Substitutions in a minibinder against the ADP-ribose pyrophosphatase YjhB

Target, YjhB from Asanoa, a NUDIX family enzyme (possibly one domain of it): MTEFRPRRAARVLLVDDGERVLLFHGVDPARPAHDYWFTPGGGLSSGEAPAAGAVRELAEETGLVRGVADLGEPVFQETTEFPFDGVWYRQQQEFFLLRVPTWVVDTTGFDQVEQESITEHRWWSIEELERTKERYYPDVLTAVLRRVLGKD

Starting binder, 89 residues: SPGGYMEPYTKEEVQDIIRTYDDYWNGSEGDKLSPAERRRVYRRIYNRIMTFLGAYDSGLEKPELFTKEEIDRLREASRLLAKYLGIKQ

Predicted structure:
């Protein structure tokens, strides 16, 4: 019987001045045929507040330095179950919106897992996401983006 | 950092896991590797099996899509690989 490892995470809907969102492309090494796009973010340390984790992960993954005061309340939250490298997680995650001018992503702060599993990054328009056949997460990403950007 | 929804496995994906296991464990592909390389490849195969069995055992897969023989082979493969790798199950 599979034991789901509980995990907390924080994510950032990073939206540039062209209203494009940043996603990373990656794969689970234990399921290489299944590749997908996902938002910046990651696991929280014990006792770490979600906003603090979001800004920390954002800096590590993109080079963009912000403070917790630049994030409002989470715009979306979910619990999701997923595998990574042979381990199944039950992850509670919160998504924050952050708008920025066009940013050149700096991935030199990636940790070892990210270096091995993330293959590229891309700024996506909502319309591109709605047309794509590529897999992206969360499934409701475009609905959330339209809501927070006032385009629904 | 990774996360998100997981799509159901296809028959082809599971067959590829079984085929890879057979090639390395029962066949000759493992013999071509140094001991360190063999251990890394076996760990990777083990992780592939455990990812699928985790989905199957959690009710995320339609059980009628996979034969009892496929599941039994994957469970035995995971046990043999875990023993080789020193992993407690």
């Amino acid at each position: 019987m599979t034991e789901f490892r509980p995990r907390r995470a924080a994510r950032v809907l990073l939206v540039d001045d062209g209203e494009r969102v940043l996603l990373f492309h990656g794969v689970d090494p234990a399921r290489p045929a299944h590749d997908y796009w996902f938002t910046p973010g990651g696991g929280l340390s014990s006792g770490e507040a979600p906003a603090a984790g979001a800004v920390r992960e954002l800096a590590e993954e993109t080079g963009l330095v912000r403070g917790v005061a630049d994030l409002g309340e989470p715009v979306f939250q979910e619990t999701t179950e997923f595998p990574f490298d042979g381990v199944w997680y039950r992850q509670q995650q919160e998504f924050f919106l952050l708008r920025v001018p066009t940013w050149v992503v700096d991935t030199t702060g990636f940790d070892q897992v990210e270096q091995e599993s993330i293959t590229e990054h891309r700024w996506w328009s909502i319309e591109e996401l709605e047309r794509t056949k590529e897999r992206y997460y969360p499934d409701v990403l475009t609905a959330v983006l339209r809501r927070v950007l006032g385009k629904d | 950092s990774p996360g998100g929804y997981m799509e159901p496995y296809t028959k082809e994906e599971v067959q590829d896991i079984i085929r890879t296991y057979d090639d390395y464990w029962n066949g000759s592909e493992g013999d071509k590797l140094s001991p360190a390389e063999r251990r890394r490849v076996y760990r990777r195969i083990y992780n592939r099996i455990m990812t699928f069995l985790g989905a199957y055992d959690s009710g995320l897969e339609k059980p009628e899509l996979f034969t009892k023989e496929e599941i039994d082979r994957l469970r035995e493969a995971s046990r043999l690989l875990a023993k080789y790798l020193g992993i407690k199950q």

The site combined the target's strand residues T80 to P83 and W88 with loops carrying T2, A30, R31, H34, D85, G86, R135 and Y137. The binder met it mainly through its N-terminal loop, helix 3 and the loop after that helix. Every structure and binding outcome described here was computed, and none was measured. Each step modified the parent sequence, meaning the best binder up to that point.

Step 1 was S1→A + G3→Y, in the N-terminal loop. The backbone of S1 had hydrogen-bonded to target R11, G41, E61 and E114, while G3 had only grazed the surface. Predicted binding stayed about where it was, and the parent was kept. A1 merely packed on target E114, while Y3 lay against target residues including F38, F95 and Y137 and hydrogen-bonded to E78 and Q93. Gains and losses may have cancelled.

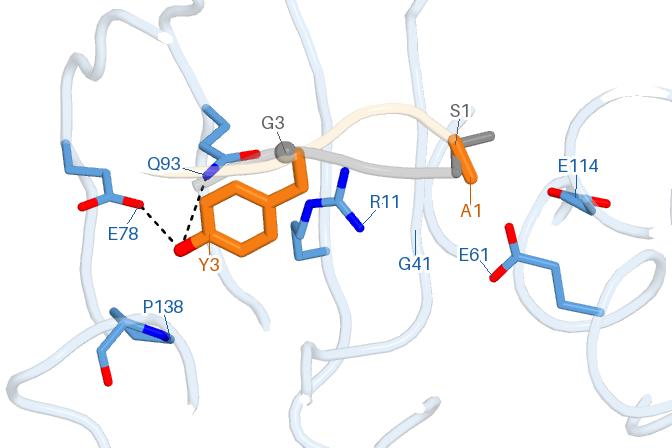
S1→A + G3→Y near target R11, E61, Q93 and E114, with old side chains gray, new ones orange and target residues blue. These views use one predicted model apiece and draw its polar contacts as dashes; the description keeps to bonds found in a majority of the models.

Step 2 was Y5→F + Y9→F. These loop tyrosines had packed on target Y137 and R31, respectively, and Y5 had also bonded to Y137 through its backbone. Modelled engagement of the target persisted essentially unchanged, so the parent stayed. F5 packed on target R135 and Y137, and F9 still on R31, suggesting that the rings could do without their hydroxyls in this background.

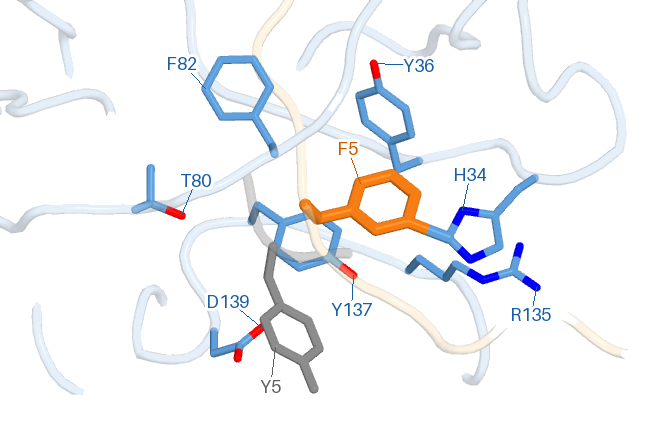
Y5→F among target H34, F82, R135 and Y137.

Step 3 was E7→N + A55→G. Loop residue E7 had formed a salt bridge with target R135, packed on H34 and bonded through its backbone to R31. A55, in helix 3, had packed on target W88. With the pair swapped in, the design ended up a stronger predicted binder and became the parent. N7 kept only the backbone bond, and G55 scarcely reached W88. These thinner contacts did not explain the gain, and neither substitution was tested alone.

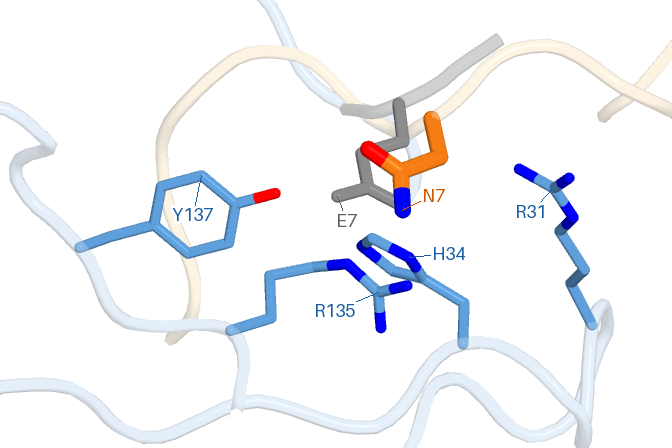
E7→N beside target R31, H34, R135 and Y137.

Step 4 was R73→Y, in helix 4, where the arginine had made no lasting contact with the target. It rendered the binder no more or less sticky in the prediction and was not adopted. The tyrosine also stayed clear of the target, which probably accounted for the result.

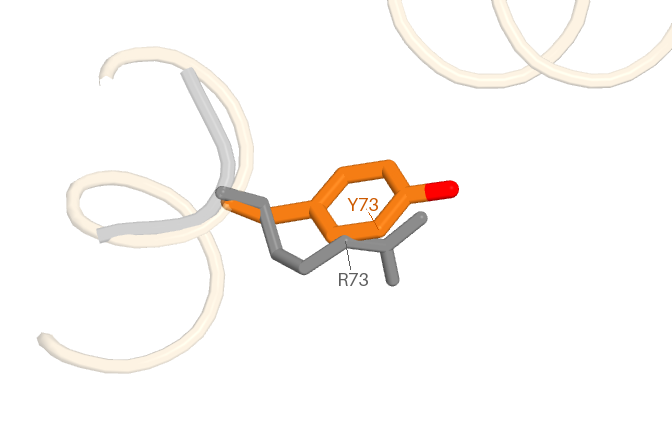
R73→Y, with no target residue close enough to be drawn.

Step 5 was D57→E + S58→M, in helix 3. D57 had brushed target T2, and S58 target F4. Predicted binding went down, and the parent was retained. E57 remained marginal, while M58 packed on target T2, E3, F4 and W88. Elsewhere, binder M6 left target P83, and binder N47 lost its packing and backbone-directed bond at target D85. Fitting the longer methionine may have disturbed those contacts, though its effect was not isolated.

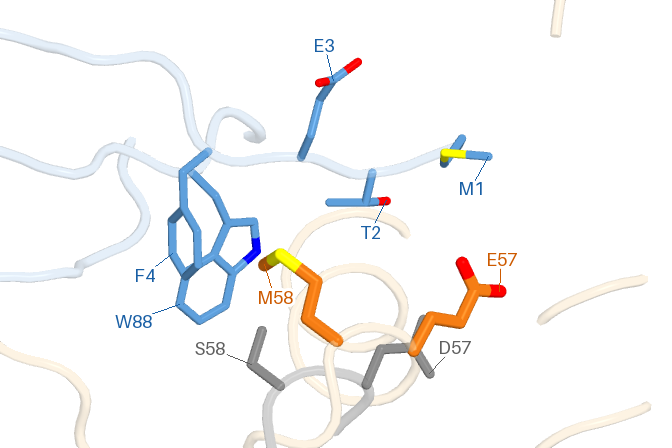
D57→E + S58→M near target M1 to F4 and W88.

Step 6 was G54→L, at a helix 3 glycine that had lightly touched target T2 and W88. Computed engagement waned sharply, and the substitution was dropped. No reliable bound arrangement emerged, so new contacts could not be read. The helix probably passed too close to the target here to leave room for leucine.

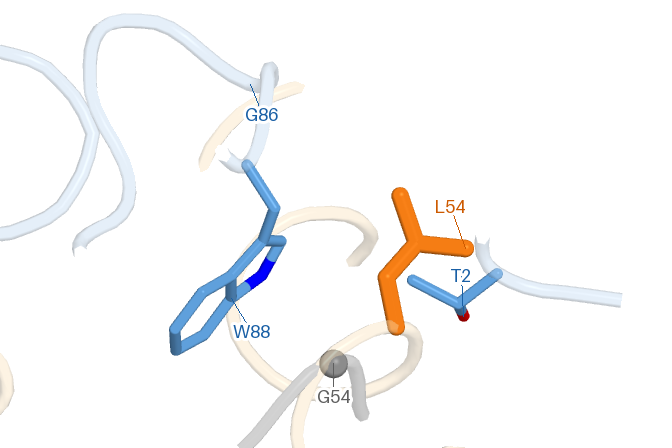
G54→L beside target T2, G86 and W88.

Step 7 was L60→Y, in the loop after helix 3, where leucine had packed on target W88. This swap gave a stronger predicted binder, which became the parent. Y60 still packed on W88, and it also packed on and hydrogen-bonded to target E81. Tyrosine likely suited the spot by offering a ring to the tryptophan and a hydroxyl to the glutamate. Binder M6 and N7 also gained contacts with target Y137 and R135, respectively.

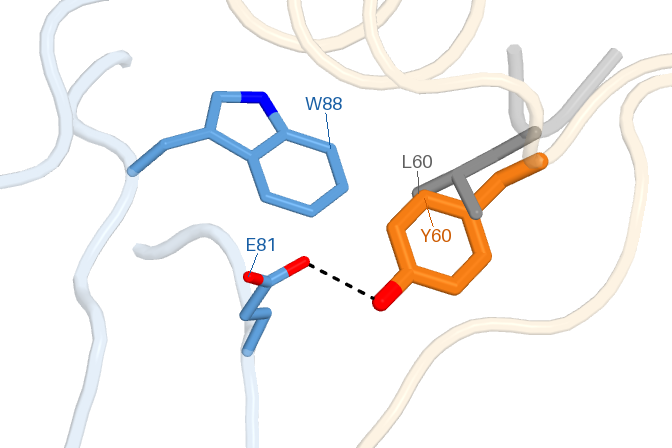
L60→Y with target E81 and W88.

Step 8 was S1→D + R48→V. In this parent S1 had no steady partner, and R48, in helix 3, had packed on target A30. The pair made the binder less sticky in the model and was discarded. D1 found no partner and V48 still packed on A30, but the binder's N-terminal loop lost contacts with target H34, R135 and Y137. Repulsion between D1 and nearby target glutamates, or valine's poor fit to a helix, could have contributed.

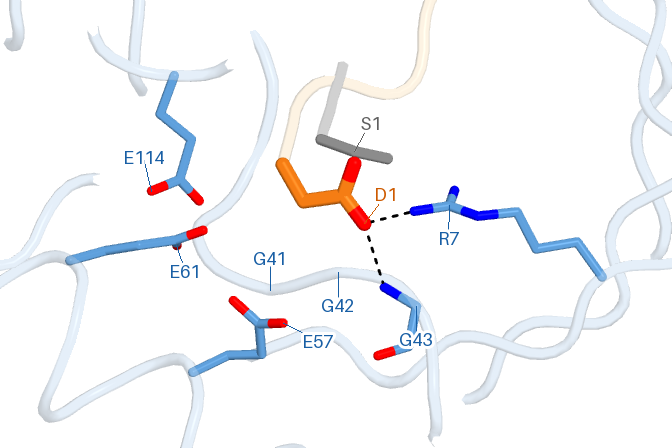
S1→D near target R7, E57, E61 and E114.

Step 9 was M6→Y + T51→S. M6 had packed on target P83 and W88 and bonded through its backbone to Y137. T51, in helix 3, had packed on target P83 and hydrogen-bonded to G86 and W88. Predicted binding stayed put, as did the parent. Y6 kept the packing without the Y137 bond, and S51 reproduced the threonine's contacts, suggesting that a small hydroxyl side chain sufficed there.

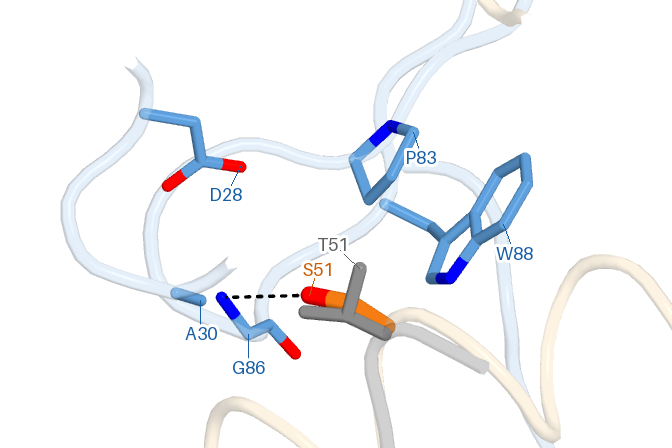
T51→S among target A30, P83, G86 and W88.

Step 10 was R48→Y + G54→E, both in helix 3. R48 had rested on target A30, and G54 had skimmed W88. Modelled engagement fell steeply, and the parent was kept. Y48 packed on target A30 and P32, and E54 on T2 and W88, while binder Y5, M6 and N47 lost hydrogen bonds. Crowding at position 54 would agree with step 6, although Y48 may have shared the cost.

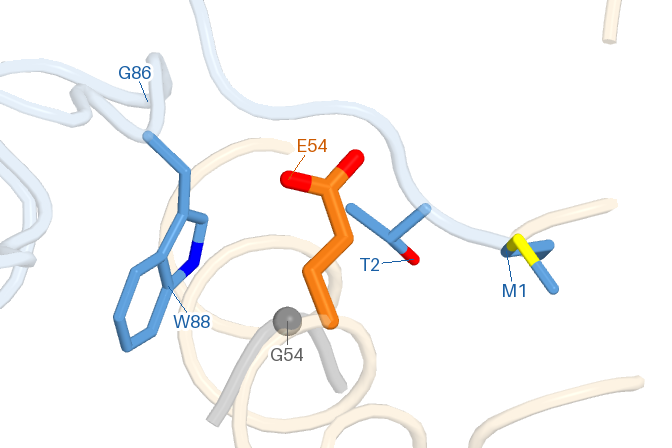
G54→E beside target M1, T2, G86 and W88.

Step 11 was G4→A + Y5→R + E13→I. G4 had grazed target Y137. Y5 had by now packed on target E78, T80, Y137 and P138 and hydrogen-bonded to H34 and E78. E13, in helix 1, had formed a salt bridge with target R31. The design ended up a far weaker predicted binder and was set aside. The binder shifted on the target, with A4 still peripheral, R5 keeping only a backbone bond to Y137, and I13 making no steady contact. Losing the ring and the salt bridge plausibly both hurt.

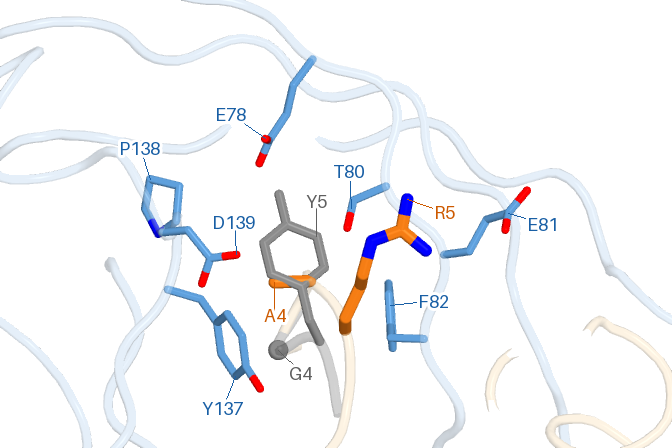
G4→A + Y5→R near target E78, T80, Y137 and P138.

Step 12 was M6→A + Y60→L. M6 had contacted target P83, W88 and Y137, and Y60 had held E81 and W88. The pair rendered the binder much less sticky in the prediction, and the parent stood. A6 packed on W88 and made a backbone bond to E81 but lost its other partners, while L60 touched only W88. Reversing step 7 probably explained part of the drop, with the alanine's share unknown.

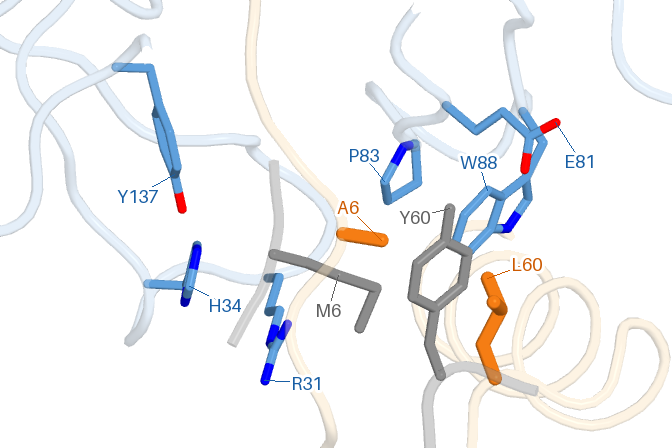
M6→A + Y60→L with target E81, P83, W88 and Y137.

Step 13 was Y9→D + N47→K + L53→W. Y9 had packed on target R31. In helix 3, N47 had hydrogen-bonded to target D85 and packed on D85 and G86, while L53 had no regular partner. Predicted binding went down greatly, and none of the substitutions was kept. The model could not place the binder with confidence. Removal of the ring at 9, loss of the asparagine's bonds or strain from the bulky tryptophan could each have been responsible.

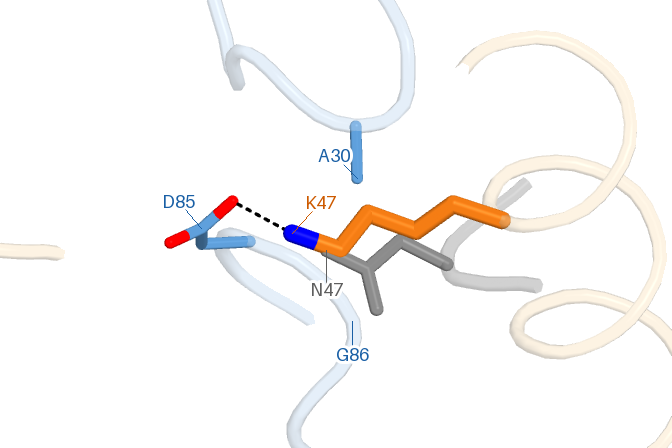
N47→K beside target A30, D85 and G86.

Step 14 was G4→N, at the loop glycine that had grazed target Y137. Computed engagement persisted at about the same level, leaving the parent in place. N4 only brushed target T80, E81 and Y137, so this position apparently did not require glycine.

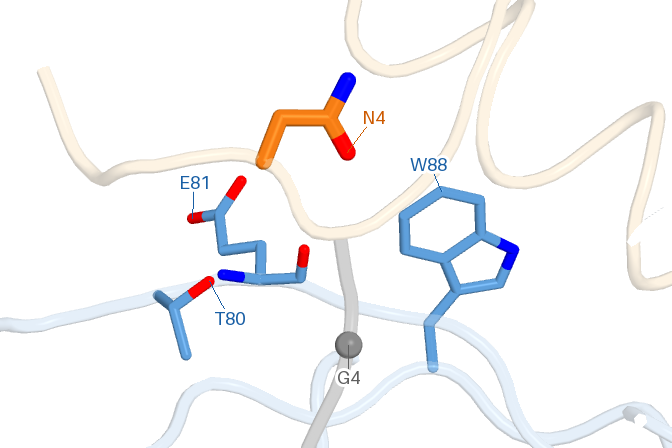
G4→N near target T80, E81 and W88, with the old binder laid onto the new pose.

Step 15 was S1→V + M6→N + R48→N. S1 had lacked a steady partner, M6 had contacted target P83, W88 and Y137, and R48 had packed on A30. With these swapped in, the design became a stronger predicted binder and replaced the parent. V1 stayed free, N48 kept A30, and N6 barely reached target R135 and Y137. Binder Y5 gave up its bond to target E78 and its packing on T80, instead packing on H34 and P83 and hydrogen-bonding to R31. The tyrosine may have moved into space left by the methionine, but no single substitution could be credited.

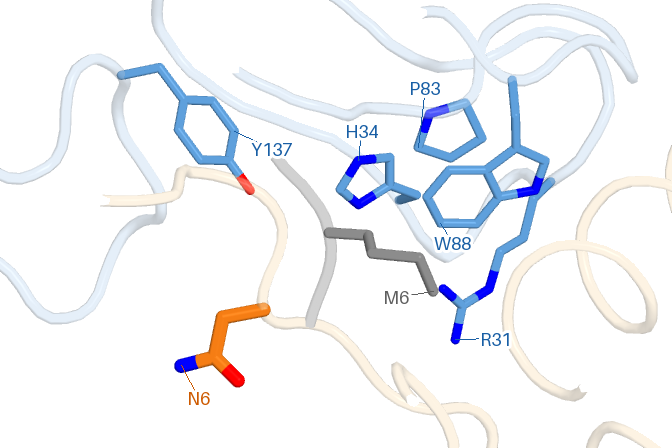
M6→N among target R31, H34, P83, W88 and Y137.

The best design overall carried S1→V + M6→N + E7→N + R48→N + A55→G + L60→Y. It was predicted to bind far better than the starting binder, with a confidently modelled interface.

Final binder: VPGGYNNPYTKEEVQDIIRTYDDYWNGSEGDKLSPAERRRVYRRIYNNIMTFLGGYDSGYEKPELFTKEEIDRLREASRLLAKYLGIKQ

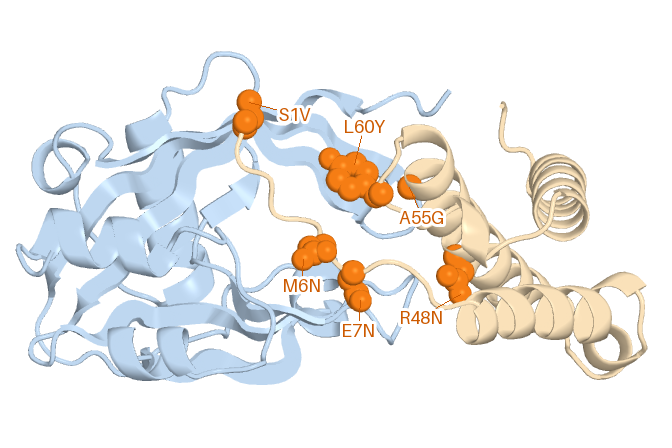
The final complex, with the target pale blue, the binder pale orange and side chains that differ from the start as orange spheres.

Against this target, the predictions favored aromatic and polar side chains around target R31, W88 and the D85 loop. The best-supported choices were tyrosine at binder position 60, bridging target E81 and W88, and glycine at 54, close against target T2. In the final model, binder Y5 packed on target H34, P83 and W88, and binder N7 hydrogen-bonded to target R31, A33, H34 and R135. Target R31 was also met by a ring at position 9 and an acid at 13. Along helix 3, an asparagine at 47 bonded to target D85, a small hydroxyl residue at 51 lay on target P83, and S58 bonded to target T2, though these roles were seen only in contacts or combined substitutions.

The predictions most clearly disfavored bulk at position 54. They also went against combinations that removed the rings at 5, 9 or 60, the acid at 13 or the amide at 47, or that lengthened residues 57 and 58. Extra contacts at a substituted position did not by themselves improve predicted binding, particularly when established ones were lost elsewhere.